# Minibinder design review: RsfS

The starting design is an 87-residue minibinder that lays two helices against the ribosomal silencing factor RsfS from Aminobacteriaceae.

Target sequence: MSDKKELVNQYMFLLDALADKRGLDITLMDLGEKSTISDTFILVTANSDIHMGTLLNATEEALDKKGVSSIIEGRNSTQWCLIDAGNIVIHIFSRKGREFYHLEKVWGDCPSYSYEYLD

Starting design: GPWTPEEARMAEESFLMMLRAQKRRAINVLEEIRAEVGSKAEQNWLYEELLEWSQAERQAAARHYQIPDDVVEDANDQLRAIVAAFQ

Predicted structure:
């Protein structure tokens, strides 16, 4: 049986933090042990450059509260910001970036869960 | 359709961002293998398995983002160098 609910519960603090800042299309992807990047992705879409910064700050604060260190790539990007927290990587996209990069296609066979449908 | 110059730059930038995350994870996994697996032969087999998995993952991303072959080969060389440092 899948541990999907446990994975979602483990990272709910990030999902809630992003939703609290009105992140769009928040998605958790379970990559499992098959990815050499991380076990889990969170994807979120921002509606502006300022909103990207807000989501980034919310992600950093949530990780800091849990004592989880992270490395940020693309902090000055207007399309894609990557927060590498080891076992989980959080991807913040502009709308254009979300459509262009379409990470779901690259890992298309992995389970994914939209935040708004997690109840 | 082929990428515009801006799209190609964005795609390559994202590929390199993912590569850096992949390298960080690889170092952590290699350190765990070295610490927890007592047999050098088994360690080396696991190191080679990591190289194969990471290369397959990079190739999938490179195909999707239309990354030039020379960029992909340089990325492969970077992962090989990391693993070689543990061998």

On binder helix 1, M10, S14, M17 and M18 cover a largely hydrophobic patch around target W80, L82, Y101 and W107. Further along, binder R20, R24 and R25 form salt bridges with a group of target acids, E73, D39 and D84. On helix 2, binder E57 hydrogen-bonds to target S35, T36 and W107, while binder H64 and Y65 reach the backbone of target Y101.

All structures and outcomes here are computed, and none has been tested experimentally. Each round mutates the working design, meaning the best binder so far, and is compared with it.

## Round 1: R24E+H64R

Binder R24 rests on target I71 and pairs with E73 and D84; binder H64 meets target K105, V106 and the Y101 backbone. The modelled interface deteriorates sharply, leaving no reliable pose. Placing a carboxylate beside two target acids probably causes repulsion, though H64R may share the blame.

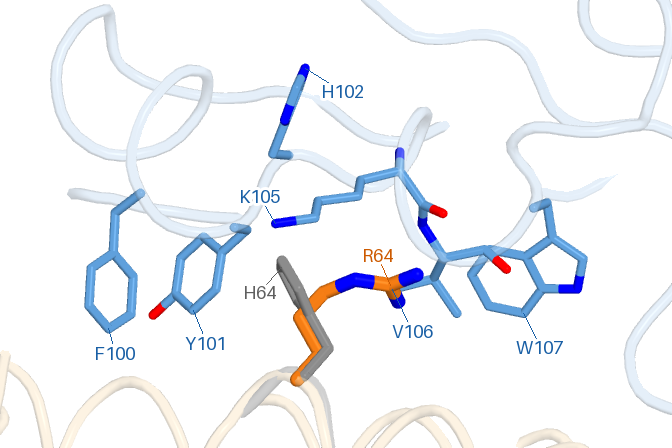
H64R, overlaid on the earlier pose, with the old side chain gray, the new one orange, and target residues including Y101, K105 and V106 blue. These views use one predicted model apiece and draw its polar contacts as dashes; the description keeps to bonds found in a majority of the models.

## Round 2: S14D+R25G

Binder S14 lies against target W80 and Y101, while binder R25 runs along target T36 to S38 and pairs with D39. Predicted affinity falls. The aspartate hydrogen-bonds to target Y101, but binder M10 loses its backbone bond to that residue, and the glycine gives up the salt bridge and most of the packing. Either loss could matter.

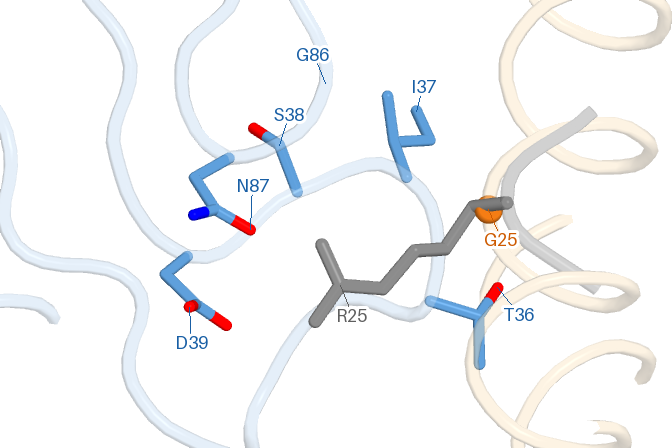
R25G beside target T36, I37, S38 and D39.

## Round 3: W3L+Y65L

Binder W3, in a loop, leans on target F100; binder Y65 contacts target Y101 and hydrogen-bonds to its backbone. The modelled interface improves, and both mutations enter the working design. Binder L3 still meets target F100, while binder L65 only brushes target Y101. With a hydrogen bond lost and nothing added, the contacts do not explain the gain.

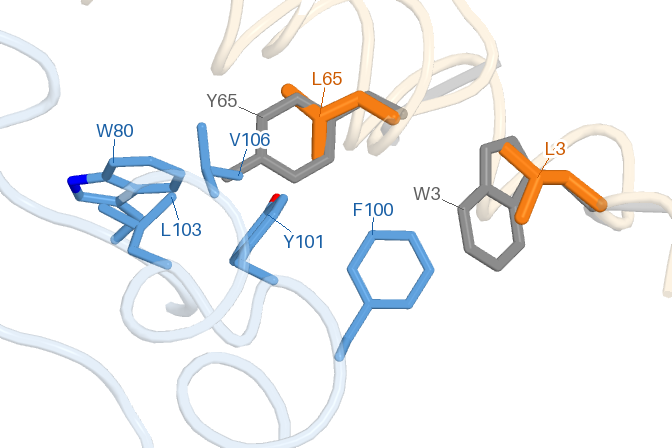
W3L+Y65L near target F100, Y101 and V106.

## Round 4: R24P

Binder R24, in helix 1, bridges target E73 and D84. Predicted affinity falls steeply, and the binder cannot be placed with confidence. Proline removes the positive charge and lacks the amide hydrogen a helix uses, so both lost salt bridges and helix distortion are plausible causes.

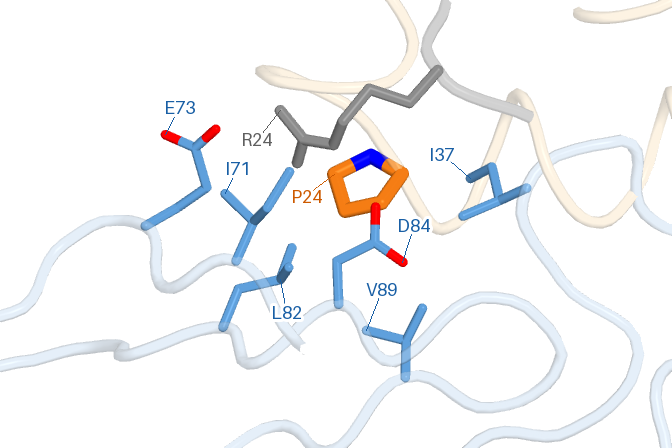
R24P, overlaid on the earlier pose, near target I71, E73 and D84.

## Round 5: M18Y+E57Y

Binder M18 touches target W80, and binder E57 hydrogen-bonds to target S35, T36 and W107. The pair is predicted to be very harmful, with no dependable complex emerging. A tyrosine is unlikely to reproduce the glutamate's bonds, and either new ring could crowd the interface.

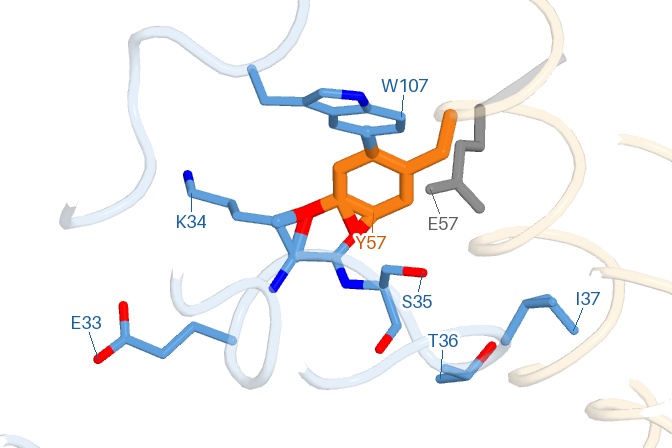
E57Y with target S35, T36 and W107.

## Round 6: E57K

Binder E57 now changes alone; its partners include both the side chain and the backbone of target T36. The modelled interface deteriorates badly, and no trustworthy pose remains. Lysine's side chain donates hydrogen bonds where glutamate's accepts them, which suggests that this site needs an acceptor.

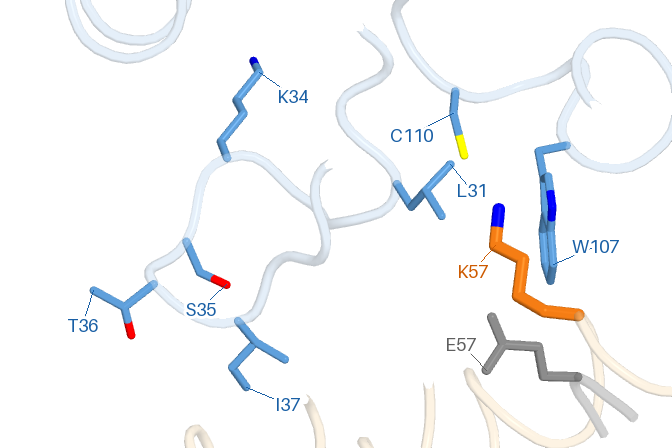
E57K with target K34, S35, T36 and W107.

## Round 7: M17Q+R20V

Binder M17 sits on target E73, W80 and L82, and binder R20 forms a salt bridge with the same E73. A large fall in predicted affinity follows, with the binder's placement left uncertain. Glutamine brings a polar amide to a mostly greasy surface and valine cannot pair with an acid, so both may contribute.

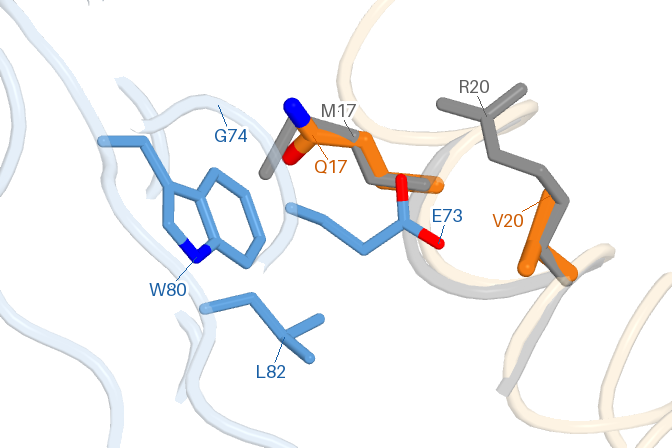
M17Q+R20V, overlaid on the earlier pose, near target E73, W80 and L82.

## Round 8: M10E

Binder M10 nestles among target Q79, F100 and Y101. This mutation is predicted to be harmful. Glutamate keeps the backbone hydrogen bond to target Y101 but loses the packing, suggesting that methionine's nonpolar side chain is useful beside these rings.

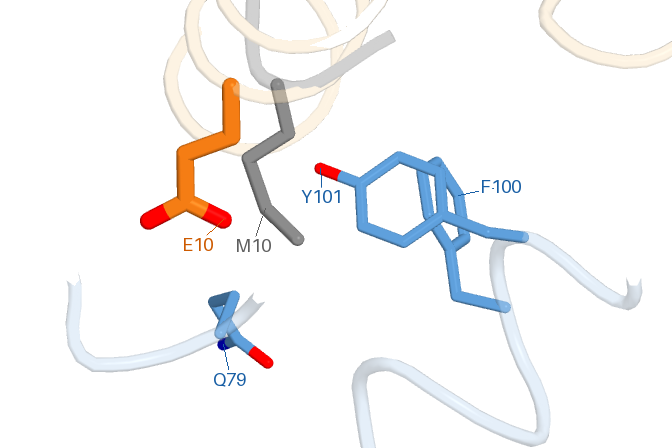
M10E beside target Q79, F100 and Y101.

## Round 9: S14G+A61L

Binder S14 contacts target W80 and hydrogen-bonds to Y101, while binder A61 just reaches target V106. The modelled interface deteriorates severely. Removing a side chain from one helix while adding bulk to the other might disturb their fit, but there is no reliable pose to show the cause.

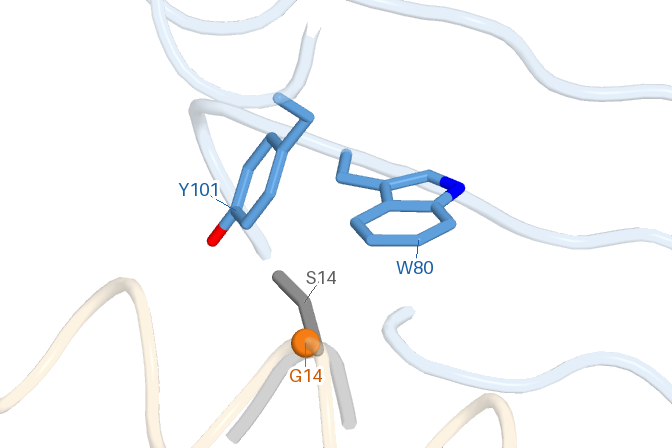
S14G beside target W80 and Y101.

## Round 10: M10S+R20M

Binder M10 covers target Q79, F100 and Y101; binder R20 pairs with target E73. Predicted affinity drops a long way. Serine only skims the surface, the new methionine finds no lasting partner, and binder R24 also loses its salt bridge to target E73. Weakening the nonpolar and charged contacts together probably accounts for the size of the fall.

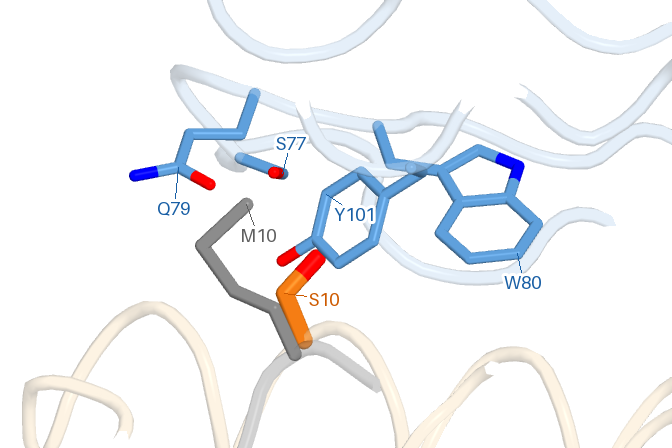
M10S, with the old binder overlaid on the new pose, near target S77, Q79, W80 and Y101.

## Round 11: E7Q+H64W

Binder E7 touches target F100, and binder H64 lies on target K105 and V106 while bonding to the Y101 backbone. The modelled interface deteriorates. Both replacements keep those contacts, and binder Q7 adds a backbone bond to target Y101. However, the pose shifts, drawing binder M10 off target Q79 and Y101, and binder M17 off target W80. That displacement may outweigh the new contacts.

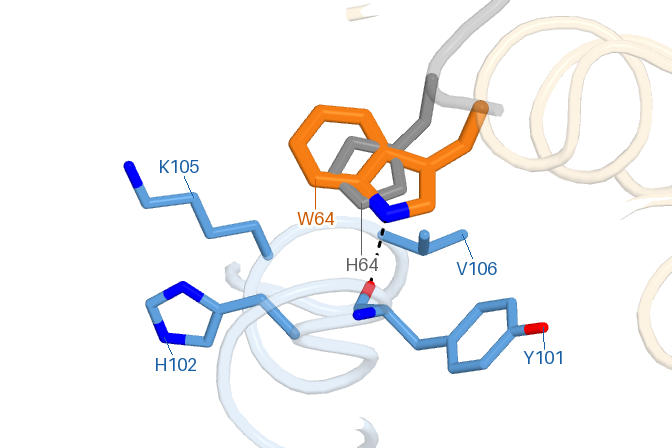
H64W among target Y101, H102, K105 and V106.

## Round 12: Q22N

Binder Q22 hydrogen-bonds to target T36 and rests against T36 and I37. With the shorter amide, predicted affinity falls. Asparagine bonds to both the side chain and the backbone of target T36, yet binder R25 loses its packing on target T36 and S38. The extra bond seems to come at the cost of fit along this loop.

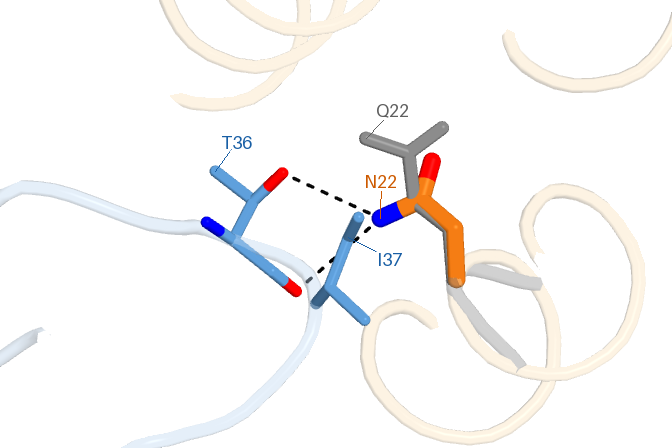
Q22N beside target T36 and I37.

## Round 13: W53A

Binder W53, in helix 2, makes only glancing contact with target E33 and T36. The mutation is predicted to be helpful and joins the working design. Alanine grazes target T36, and binder R25 loses its contact with target S38. Shedding a bulky, little-used ring may ease the fit, though no new contact explains the gain.

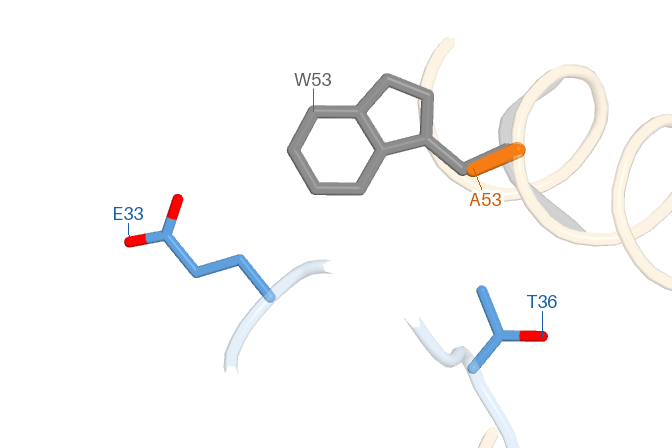
W53A near target E33 and T36.

## Round 14: R20P+Q22I

Binder R20 supplies a salt bridge to target E73, and binder Q22 a hydrogen bond to target T36. Together the mutations are predicted to be harmful. Proline still touches target E73 and isoleucine meets target I37, but both polar links disappear. The lost charge and a proline within helix 1 are likely costs, although neither mutation is tested alone.

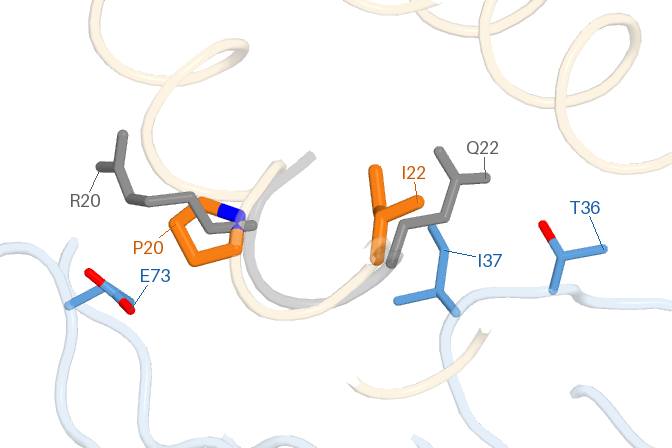
R20P+Q22I with target T36, I37 and E73.

## Round 15: M17V+A21K

Binder M17 spans target E73, W80 and L82, while binder A21 lightly contacts target I37, L82 and D84. Predicted affinity falls sharply. Lysine gains a salt bridge to target D84 and a bond to the G86 backbone, but valine misses target W80. The pose also shifts, and binder M10 loses its links to target Q79 and F100 and its bond to Y101. The new polar contacts apparently cannot repay the disruption at the aromatic patch.

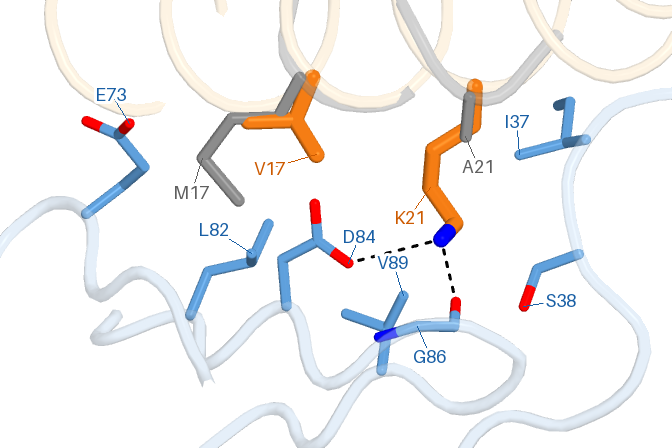
M17V+A21K, with the old binder overlaid on the new pose, near target E73, L82, D84 and G86.

## Round 16: Q22A+A61L

Binder Q22 hydrogen-bonds to target T36, and binder A61 sits at the edge of target V106. Predicted affinity rises, and the working design takes both mutations. Alanine gives up the bond, while leucine lightly meets target L103, V106 and W107. Binder M18 gains target F41, L82 and H91, and this fuller packing may outweigh contacts lost at target F100 and D84. A61L was also part of round 9, so its companions evidently matter.

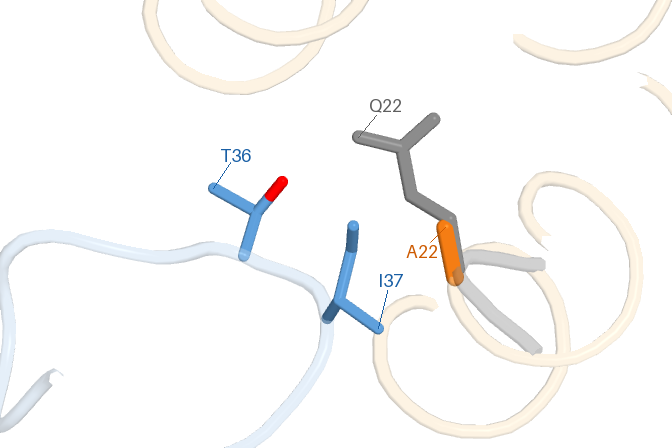
Q22A beside target T36 and I37.

## Round 17: R24Q+E57L

Binder R24 pairs with target E73 and D84; binder E57 bonds to target S35, T36 and W107. The modelled interface deteriorates drastically, and no convincing pose is found. Glutamine lacks the charge and leucine the hydrogen-bond acceptors, which fits the earlier results at both positions without separating their effects.

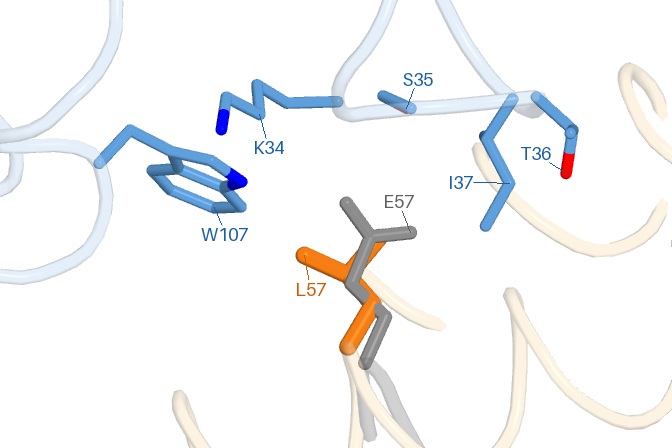
E57L with target S35, T36, I37 and W107.

## Round 18: E7M+M18W

Binder E7 touches target F100, and binder M18 lies among target F41, W80, L82, H91 and W107. The pair is predicted to be harmless but brings no clear benefit, so the working design stays. Binder M7 keeps its contact, while tryptophan trades target L82 and H91 for I37. Gains and losses elsewhere may cancel, and the site appears able to hold a large ring.

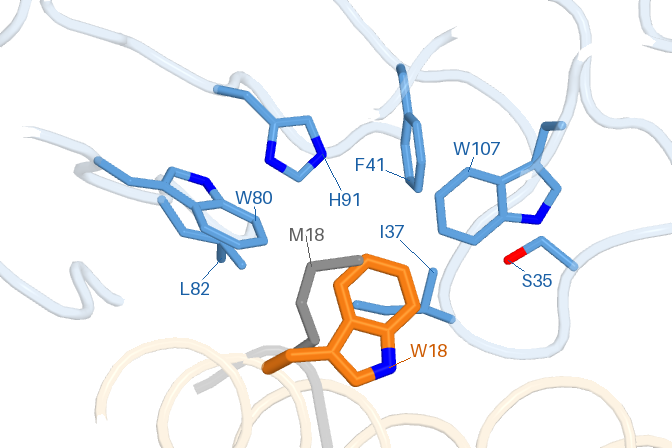
M18W among target I37, F41, W80 and W107.

## Round 19: S14G

Binder S14 lies against target W80 and Y101, hydrogen-bonding to the latter. The modelled interface improves, and the mutation is kept. Glycine itself makes little contact, but binder M10 and A11 regain target F100, and binder R24 again packs against target D84. Removing the side chain may let helix 1 settle better. G14 and L61 fared very badly together in round 9; the binder now also carries W53A and Q22A, so the background seems decisive.

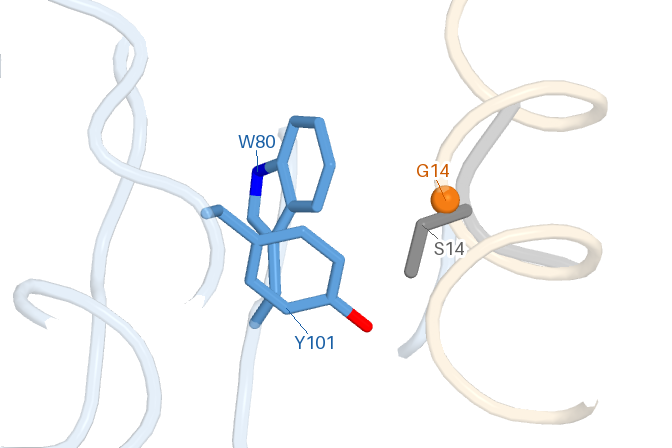
S14G with target W80 and Y101.

## The resulting design

The best design overall carries W3L+S14G+Q22A+W53A+A61L+Y65L. Its interface is modelled with confidence, and its predicted affinity is far above that of the start.

Final design: GPLTPEEARMAEEGFLMMLRAAKRRAINVLEEIRAEVGSKAEQNWLYEELLEASQAERQALARHLQIPDDVVEDANDQLRAIVAAFQ

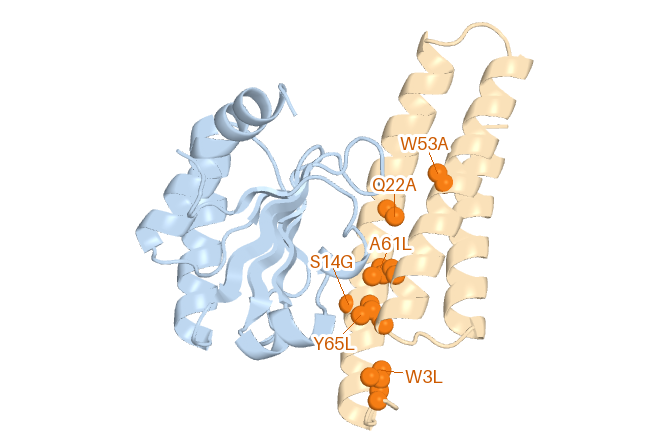
The final complex, with the target pale blue, the binder pale orange, and side chains that differ from the start as orange spheres.

## What RsfS wants from a binder

The predictions favor two polar anchors. One is a glutamate at binder position 57, accepting hydrogen bonds from target S35, T36 and W107. The other is an arginine at binder position 24, pairing with target E73 and D84. Binder R20 and R25 extend the charge pairing to target E73 and D39, though their support comes only from double mutations.

Over the target's aromatic patch, the models prefer long nonpolar side chains: binder M10 on target F100 and Y101, binder M17 on target W80 and L82, and binder M18 toward target F41 and W107. Binder H64 holds the edge at target K105 and V106. Small residues at binder positions 14, 22 and 53 and leucines at 3, 61 and 65 are favored in this combination, and may not transfer singly.

The predictions argue against reversing or removing the anchor charges, putting proline in helix 1, or making binder positions 10 and 17 short or polar. They also disfavor added hydrogen bonds or salt bridges that come at the expense of the surrounding packing.